Mutations in a minibinder designed against a Haloferula SpoVT-AbrB domain-containing protein

The starting design is a 64-residue minibinder with three helices, modelled against a SpoVT-AbrB domain-containing protein from Haloferula. Every structure and binding outcome described here is a computational prediction, not a measurement.

Target sequence: MSAPTKVYESHYDYKMDPKNRVSVPVAFRPDEEGESIRLQVSKEHQEKVIKVFSDAAFQDKFRQIQEAEIPPANKQRLAGALRMSSKEATISGQGKLTVPKEWAEKIGLKAEGPVILAGRDSYYIICSEDSFSRIVEADLGMDDGGLGVL

Starting design: SSSTEDEAFEFLVEMFSMGFIDTREAARLIRRIQSAAENGNEEELEKLREELKKFLDEFERDLQ

Predicted starting complex, target first:
Amino acid sequence: MSAPTKVYESHYDYKMDPKNRVSVPVAFRPDEEGESIRLQVSKEHQEKVIKVFSDAAFQDKFRQIQEAEIPPANKQRLAGALRMSSKEATISGQGKLTVPKEWAEKIGLKAEGPVILAGRDSYYIICSEDSFSRIVEADLGMDDGGLGVL
Amino acid sequence: SSSTEDEAFEFLVEMFSMGFIDTREAARLIRRIQSAAENGNEEELEKLREELKKFLDEFERDLQ
């Protein structure tokens, strides 16, 4: 068993405020106020999303790089890229997370528009309603594809 | 390493830095690029380079 892993379940329908902040449900918040989290623009299936990791889960990504069967120079470049592409953040005392404007635009979020926060077990995602619908469809198709198409 | 190999690797790292592929995907692609280069498989190297470039060009266009 590696370092403690937080599990993220369910999904929540919120709205981005005028300052590009979104509410985070209590269940998704770190145990300690002010504790660091990590944001990364990424993909869930074919959808652009922001993935949110606990610091511990994010450190696990670095361990995965170090354990990969690739040359050390490549490990160094991937680790550097991972640090450059992620953003440390905190959730405010009022339970708000600021989403970088450029990243919100990248994943199709609109100012003051709807936002979905959805648990994906060891991380959660921030995405648009449309992206969430397609993610759910892909999850079901992936299950059907593995069960019904084979 | 060849110019094609170097470009494919640079595109791969860019995709990884943007979060479009995870560590497992990145490692698998690195091994494919290296295997193709070691075997002198220039067709596979060019295919990989073009595919990675196409994905990056599409994503960068969408971000601008």
């Amino acid at each position: 068993m590696s370092a403690p892993t937080k599990v993220y379940e369910s999904h929540y329908d919120y709205k981005m405020d005028p300052k590009n902040r979104v509410s985070v449900p209590v269940a998704f918040r770190p145990d300690e106020e002010g504790e660091s989290i990590r944001l990364q623009v990424s993909k869930e299936h074919q959808e652009k999303v922001i993935k949110v990791f606990s610091d511990a889960a994010f450190q696990d990504k670095f361990r995965q790089i170090q354990e990969a069967e690739i040359p050390p120079a490549n490990k160094q470049r991937l680790a550097g890229a991972l640090r450059m592409s992620s953003k440390e953040a905190t959730i405010s005392g009022q339970g708000k997370l600021t989403v970088p404007k450029e990243w919100a635009e990248k994943i199709g979020l609109k100012a003051e528009g709807p936002v979905i926060l959805a648990g994906r077990d060891s991380y959660y995602i921030i995405c648009s309603e449309d992206s969430f619908s397609r993610i759910v469809e892909a999850d079901l198709g992936m299950d059907d594809g593995g069960l019904g198409v084979l | 390493s060849s110019s094609t190999e170097d470009e494919a690797f640079e595109f791969l790292v860019e995709m990884f830095s943007m979060g479009f592929i995870d560590t497992r995907e990145a490692a698998r692609l690195i091994r494919r690029i290296q295997s193709a280069a070691e075997n002198g498989n220039e067709e596979e190297l060019e295919k990989l380079r073009e595919e990675l470039k196409k994905f990056l060009d599409e994503f960068e266009r969408d971000l601008q």

The binder's first two helices lie against a helical region of the target. From helix 1, Phe9 packs on the target's Asn74 and Arg77, while Phe16 sits among its Ile65, Leu78, Ala81 and Leu82. Binder Ser17 touches target Ala81 and forms a backbone hydrogen bond to target Ser85. From helix 2, Thr23 meets the target's Gln64 and Ile65, Ala26 its Leu78, Ile30 its Ile70, Asn74 and Leu78, and Gln34 its Pro71.

The loop between these helices faces a target strand, with Gly19 bonding through its backbone to the target's Ser42 and Phe20 resting on its Lys43. From helix 3, Phe59 and Leu63 reach the target's Lys48 and Lys106, respectively. Each candidate is made from the best design so far and compared with it.

1. The first candidate combines G19N and R24P and is expected to hurt binding severely. Binder Gly19 hydrogen-bonds to target Ser42, whereas Arg24 in helix 2 has no stable contact. The mutant cannot be placed reliably on the target, and this pairing alone does not show which mutation is responsible.

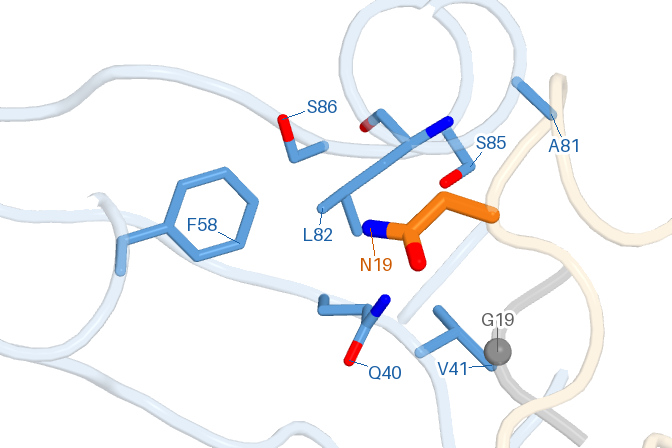
G19N laid onto the earlier pose near target Gln40, Val41 and Ser85, with the old side chain gray, the new one orange and target residues blue. Each close-up shows one of several predicted models, with close polar atoms joined by dashes; some don't hold up in repeat predictions, and the text doesn't count them.

2. F16V is expected to hurt. The binder's aromatic ring lies against target Ile65, Leu78, Ala81 and Leu82, and with valine the binding position becomes uncertain. Valine is still hydrophobic, but it is probably too short to span this patch and is less suited to a helix.

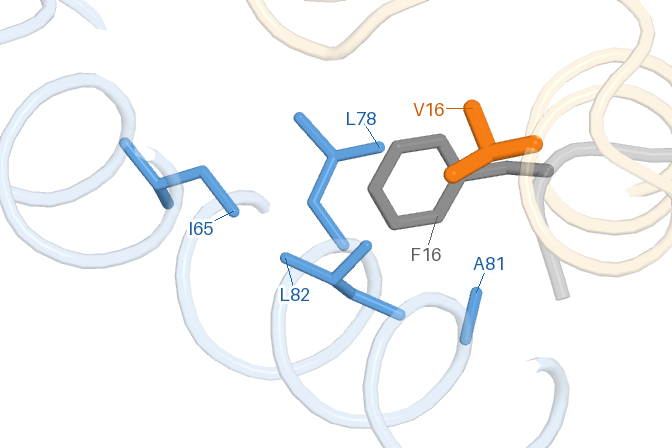
F16V with target Ile65, Leu78, Ala81 and Leu82.

3. On its own, R24P is expected to hurt badly. No reliable complex emerges, although binder Arg24 has no lasting target contact to lose. Proline lacks a backbone amide hydrogen and may distort helix 2, an effect that could also account for candidate 1.

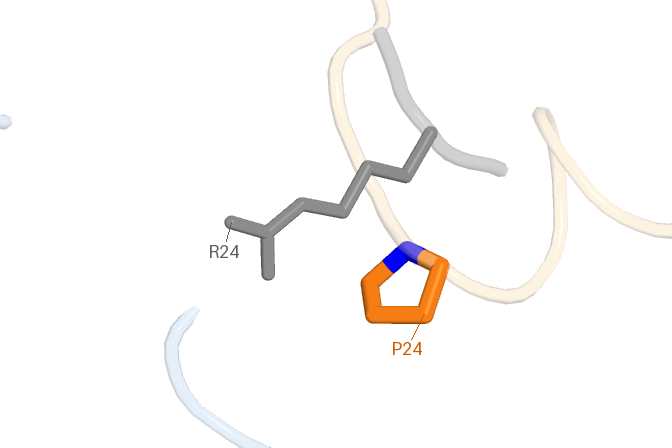
R24P laid onto the earlier pose, with no target residue close enough to draw.

4. A large loss is predicted for F16L with Q34K. These mutations replace the binder's ring on the hydrophobic patch around target Leu78 and its glutamine on target Pro71, and the model no longer settles on a placement. Leucine may fill the patch less well than phenylalanine, but the added positive charge could also contribute.

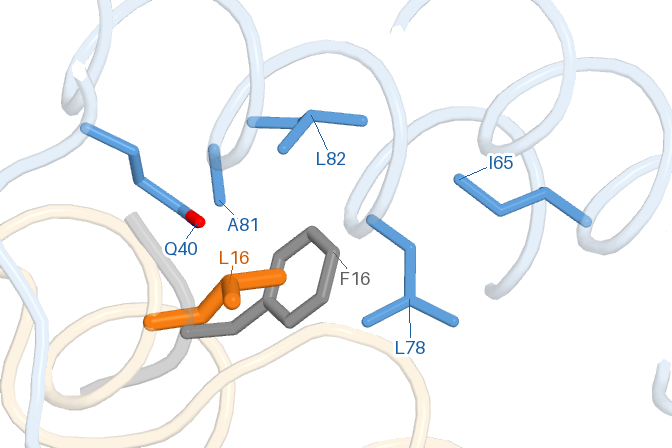
F16L with target Gln40, Ile65, Leu78, Ala81 and Leu82.

5. F59H is expected to make little difference and is not kept. In helix 3, binder Phe59 packs on target Lys48, whereas histidine forms a backbone hydrogen bond to target Lys43. This position appears to tolerate a smaller, more polar ring.

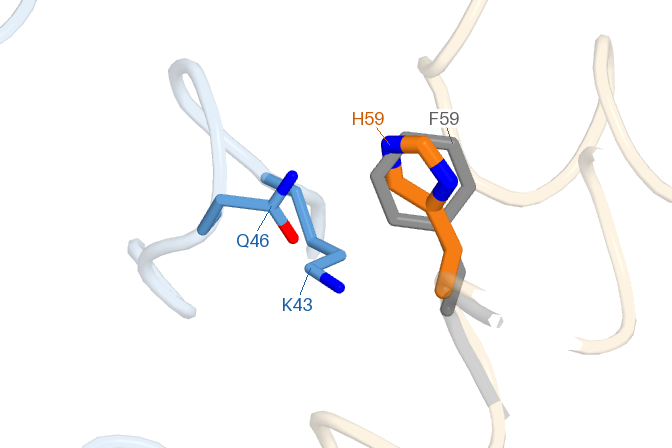
F59H with target Lys43 and Gln46, the old binder laid onto the new pose.

6. With T23N, binding is expected to suffer greatly. Binder Thr23 packs on target Gln64 and Ile65, and the asparagine version has no dependable docked position. Threonine's methyl group probably suits the neighboring isoleucine better than a polar amide does.

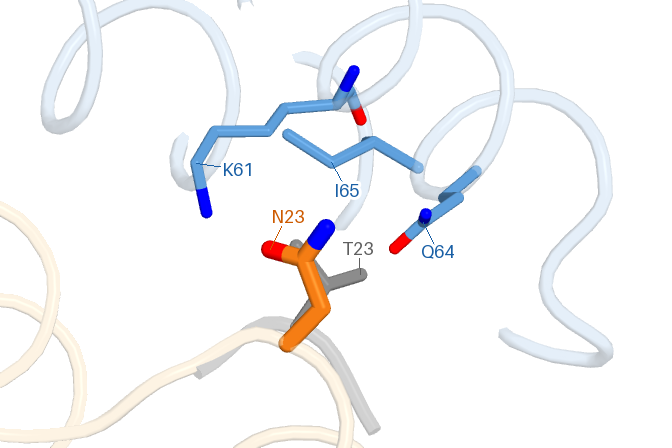
T23N laid onto the earlier pose beside target Lys61, Gln64 and Ile65.

7. F20I is expected to help, and this candidate becomes the best design so far. Binder Phe20 rests on target Lys43, while isoleucine makes no persistent target contact. The contacts do not explain the gain, though a smaller, branched side chain might let the loop settle more favorably.

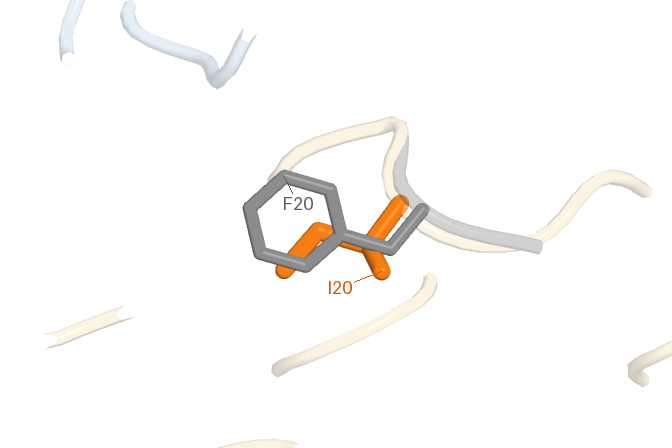
F20I, the old binder laid onto the new pose, with no target residue close enough to draw.

8. Added to the Ile20 design, G19N is expected to hurt. Here binder Gly19 only grazes target Ser42 and Lys51, and asparagine supplies a hydrogen bond to Ser42. That bond evidently is not enough, perhaps because giving up glycine's flexibility carries a cost in this loop.

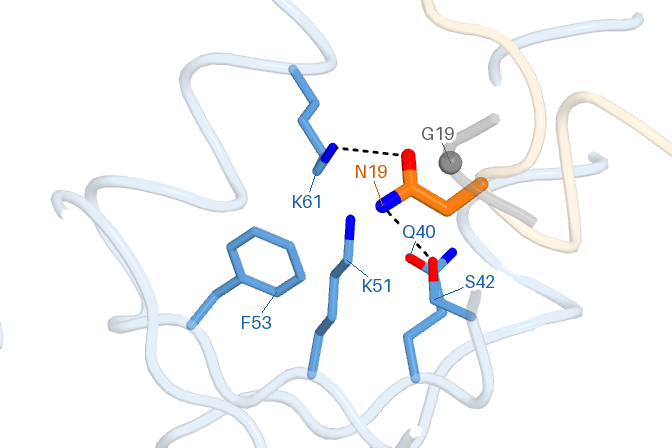
G19N with target Gln40, Ser42, Lys51, Phe53 and Lys61.

9. The A27I candidate is expected to help and joins F20I in the best design so far. Binder Ala27 in helix 2 scarcely reaches target Ala68 and Ile70, whereas isoleucine packs on target Gln64 and Ala68. Binder Phe9 also picks up packing on target Asn74. The larger hydrophobic side chain likely fills space that alanine leaves open where the target's helix runs into a loop.

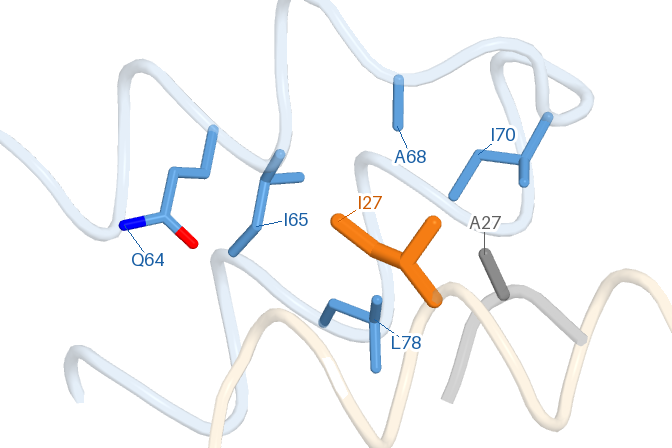
A27I with target Gln64, Ile65, Ala68, Ile70 and Leu78.

10. Together, F16Q and F55R are expected to hurt considerably. Binder Phe16 covers target Leu78, Ala81 and Leu82, and Phe55 in helix 3 packs on Gly146 and Leu147 near the target's C-terminus. With both rings replaced, no trustworthy placement remains. Polar or charged groups are a poor match for these nonpolar surfaces, but the two effects cannot be separated.

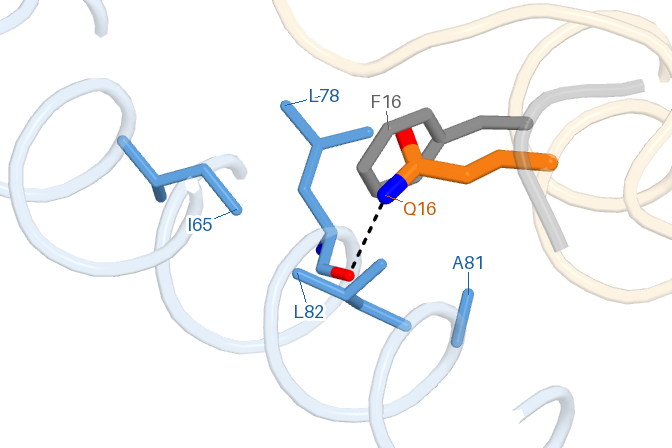
F16Q with target Ile65, Leu78, Ala81 and Leu82.

11. On the design carrying Ile20 and Ile27, G19N is predicted to be roughly neutral and is not retained. The asparagine keeps glycine's backbone bond to target Ser42, packs on target Gln40 and Ser42, and hydrogen-bonds to the target's Gln40, Ser85 and Val41 backbone. Binder Arg31 also comes to rest on target Ile70. The new bonds may only repay the cost of shedding water and constraining the loop.

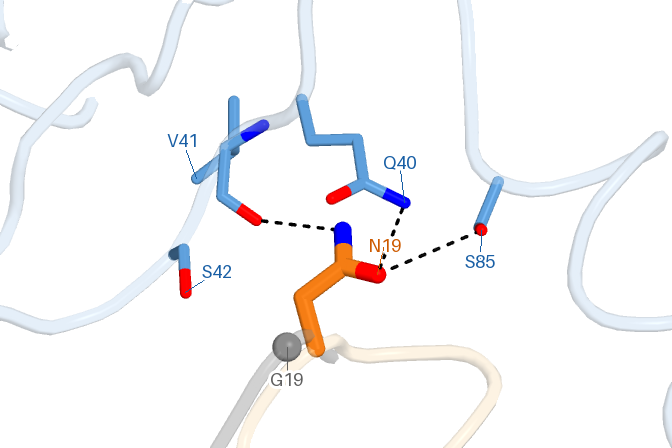
G19N with target Gln40, Val41, Ser42 and Ser85.

12. D6E is expected to hurt, despite preserving the charge. Neither side chain at this helix 1 position holds a target contact, but binder Glu10, a turn away, loses its salt bridge to target Arg77. The longer acidic side chain may disturb that pairing indirectly.

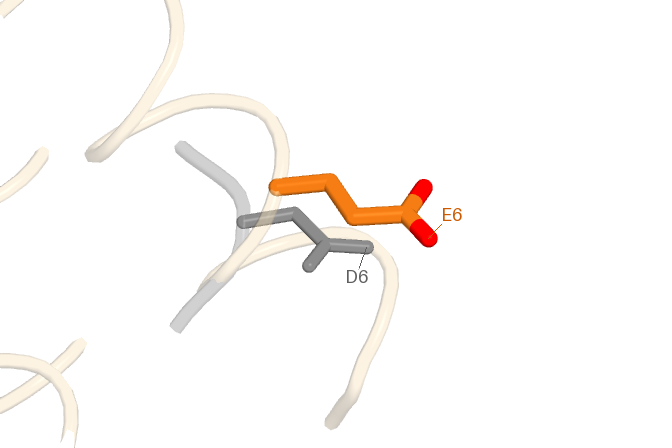
D6E, with no target residue close enough to draw.

13. Predicted binding weakens with L29F. Binder Leu29 in helix 2 packs on the target's terminal Leu150, while phenylalanine keeps no regular target contact. Binder Ser17 gains packing on target Ala81, without making up the difference. The rigid ring may fit poorly among the binder's own helices.

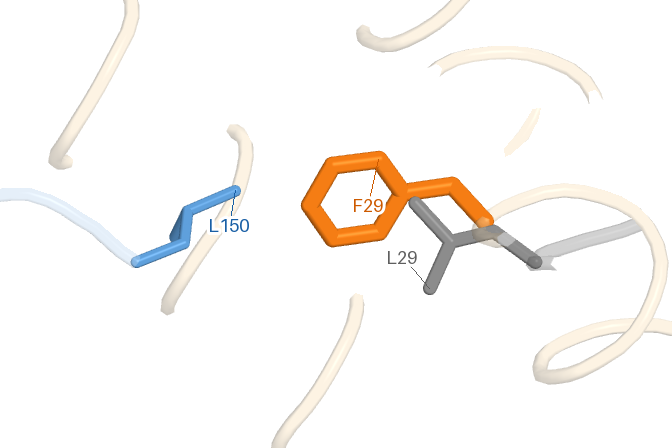
L29F with target Leu150.

14. The candidate with R24L and A26G is expected to hurt substantially. Leucine packs on target Gln64, which binder Arg24 only brushes, and binder Ser17 gains contact with target Ala81. Glycine, however, gives up the contact of binder Ala26 with target Leu78. A gap at the hydrophobic patch and a looser helix are plausible causes, although neither mutation is tested alone.

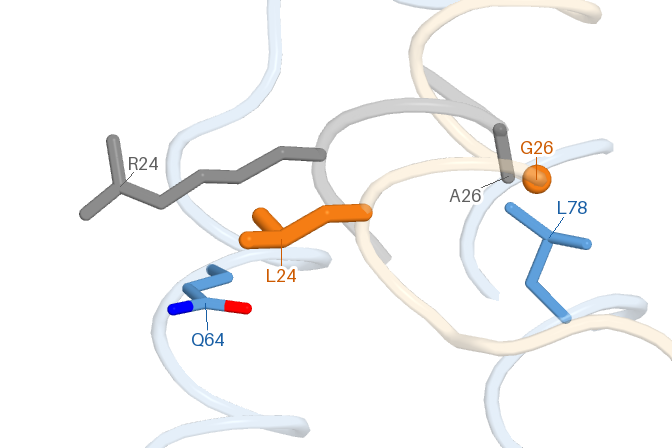
R24L and A26G with target Gln64 and Leu78.

15. Pairing G19N with L63W is expected to help, and both enter the best design so far. Binder Asn19 again adds bonds to the target's Gln40, Ser85 and Val41 backbone while keeping the backbone bond to Ser42. Binder Leu63 packs only on target Lys48, whereas tryptophan spreads across target Val41, Ser42, Lys43, Lys48 and Lys106 and forms a backbone hydrogen bond to Lys48. Its broad ring suits the nonpolar stems of lysines. Because G19N alone is neutral on the same design, the gain probably comes from tryptophan or from the two acting together.

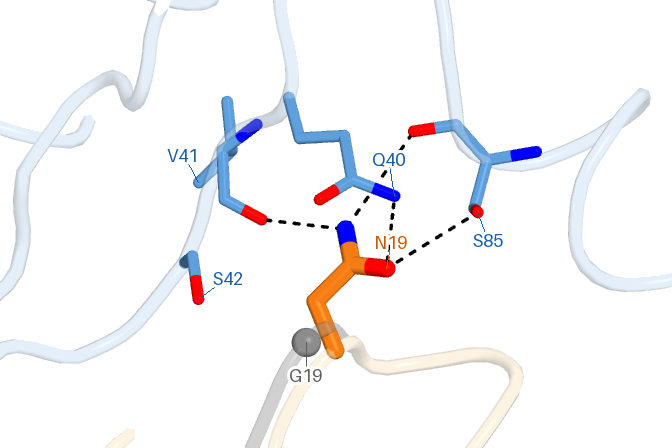
G19N with target Gln40, Val41, Ser42 and Ser85.

16. L12R is expected to hurt sharply. Binder Leu12 in helix 1 makes only glancing contact with target Leu78, yet arginine leaves the complex without a well-defined arrangement. A long, charged side chain probably disrupts the binder's packing beside the hydrophobic patch.

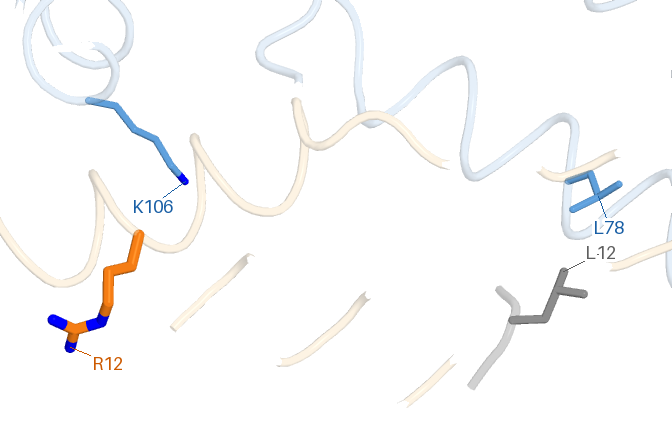
L12R laid onto the earlier pose near target Leu78 and Lys106.

17. Combining D6E with S17A is expected to hurt. Binder Ala17 packs on target Ala81, where serine only skims Ala81 and Ser85, and binder Phe16 gains contact with target Ile65. Binder position 6 stays off the target, but the salt bridge from binder Glu10 to target Arg77 disappears again. The resemblance to candidate 12 points to D6E and leaves the effect of S17A unresolved.

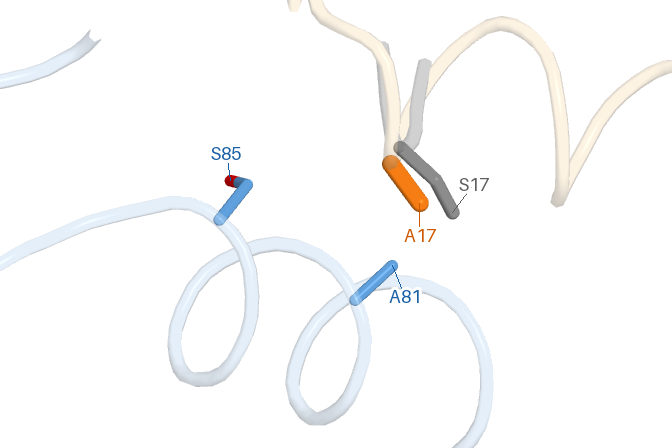
S17A with target Ala81 and Ser85.

18. A loss of binding is predicted for E10G with E44A. Glycine removes the binder's salt bridge to target Arg77, and binder Phe9 stops packing on that arginine. Position 44 in helix 3 has no stable target contact before or after. The changes around Arg77 are the likelier cause, though the mutations are not tested separately.

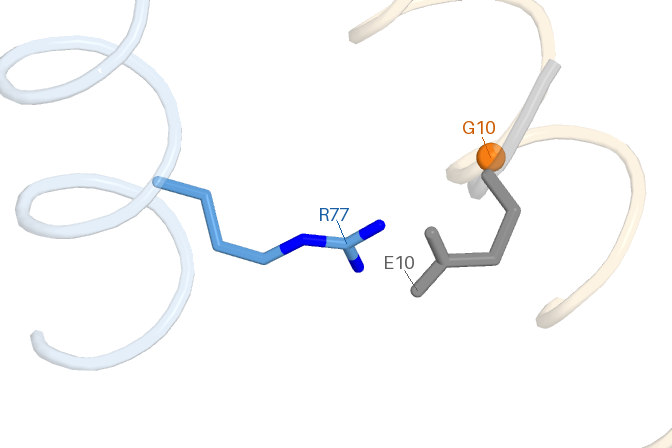
E10G with target Arg77.

19. L29M is expected to leave binding essentially unchanged and is not adopted. In this design, neither leucine nor methionine at binder position 29 maintains a target contact. Flexible methionine seems to be accommodated more easily than the ring of candidate 13.

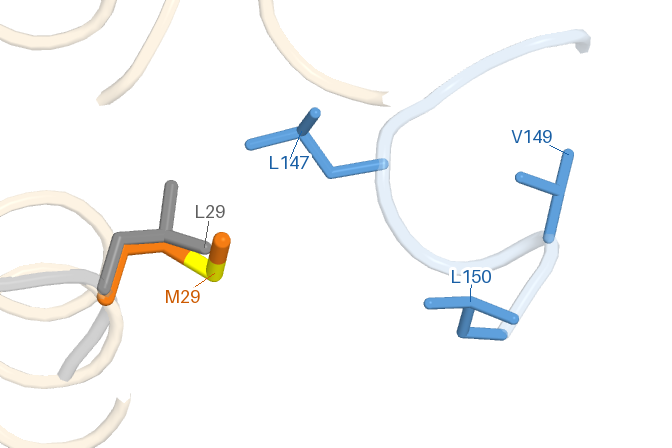
L29M with target Leu147, Val149 and Leu150.

The best design overall is candidate 15, carrying G19N, F20I, A27I and L63W. It is predicted to bind far better than the starting design, and its interface is modelled with confidence.

Final design: SSSTEDEAFEFLVEMFSMNIIDTREAIRLIRRIQSAAENGNEEELEKLREELKKFLDEFERDWQ

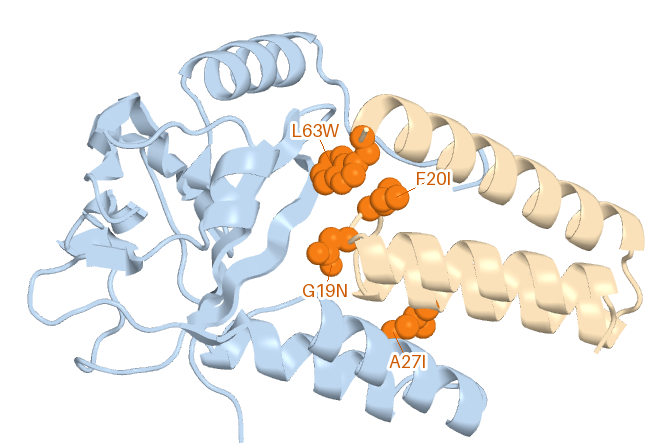
The final complex, with the target pale blue, the binder pale orange and side chains that differ from the start as orange spheres.

The predictions favor close nonpolar packing on the target's helices. Binder Phe16 covers target Leu78, Ala81 and Leu82, and every candidate that replaces it fares worse. Along helix 2, the preferred residues are threonine at 23 against target Lys61, Gln64 and Ile65, and isoleucine at 27 against target Gln64 and Ala68. Binder Ile30, never varied, continues this surface onto target Ile70, Asn74 and Leu78.

Around that patch, the models favor an acidic residue at binder position 10 to pair with target Arg77, flanked by Phe9 and Val13. Binder Arg31 forms another salt bridge, to target Glu69, though it is untested. At the target's strands, they favor a large aromatic residue at binder position 63 together with asparagine at 19, which brings no gain alone. Isoleucine is preferred to phenylalanine at binder position 20, while histidine at 59 and methionine at 29 are tolerated.

The predictions argue against proline at binder position 24, arginine at 12, asparagine at 23, phenylalanine at 29, and smaller or polar residues at 16. Glutamate at 6 is also disfavored, as, less certainly, is glycine at the helical contact positions 10 and 26.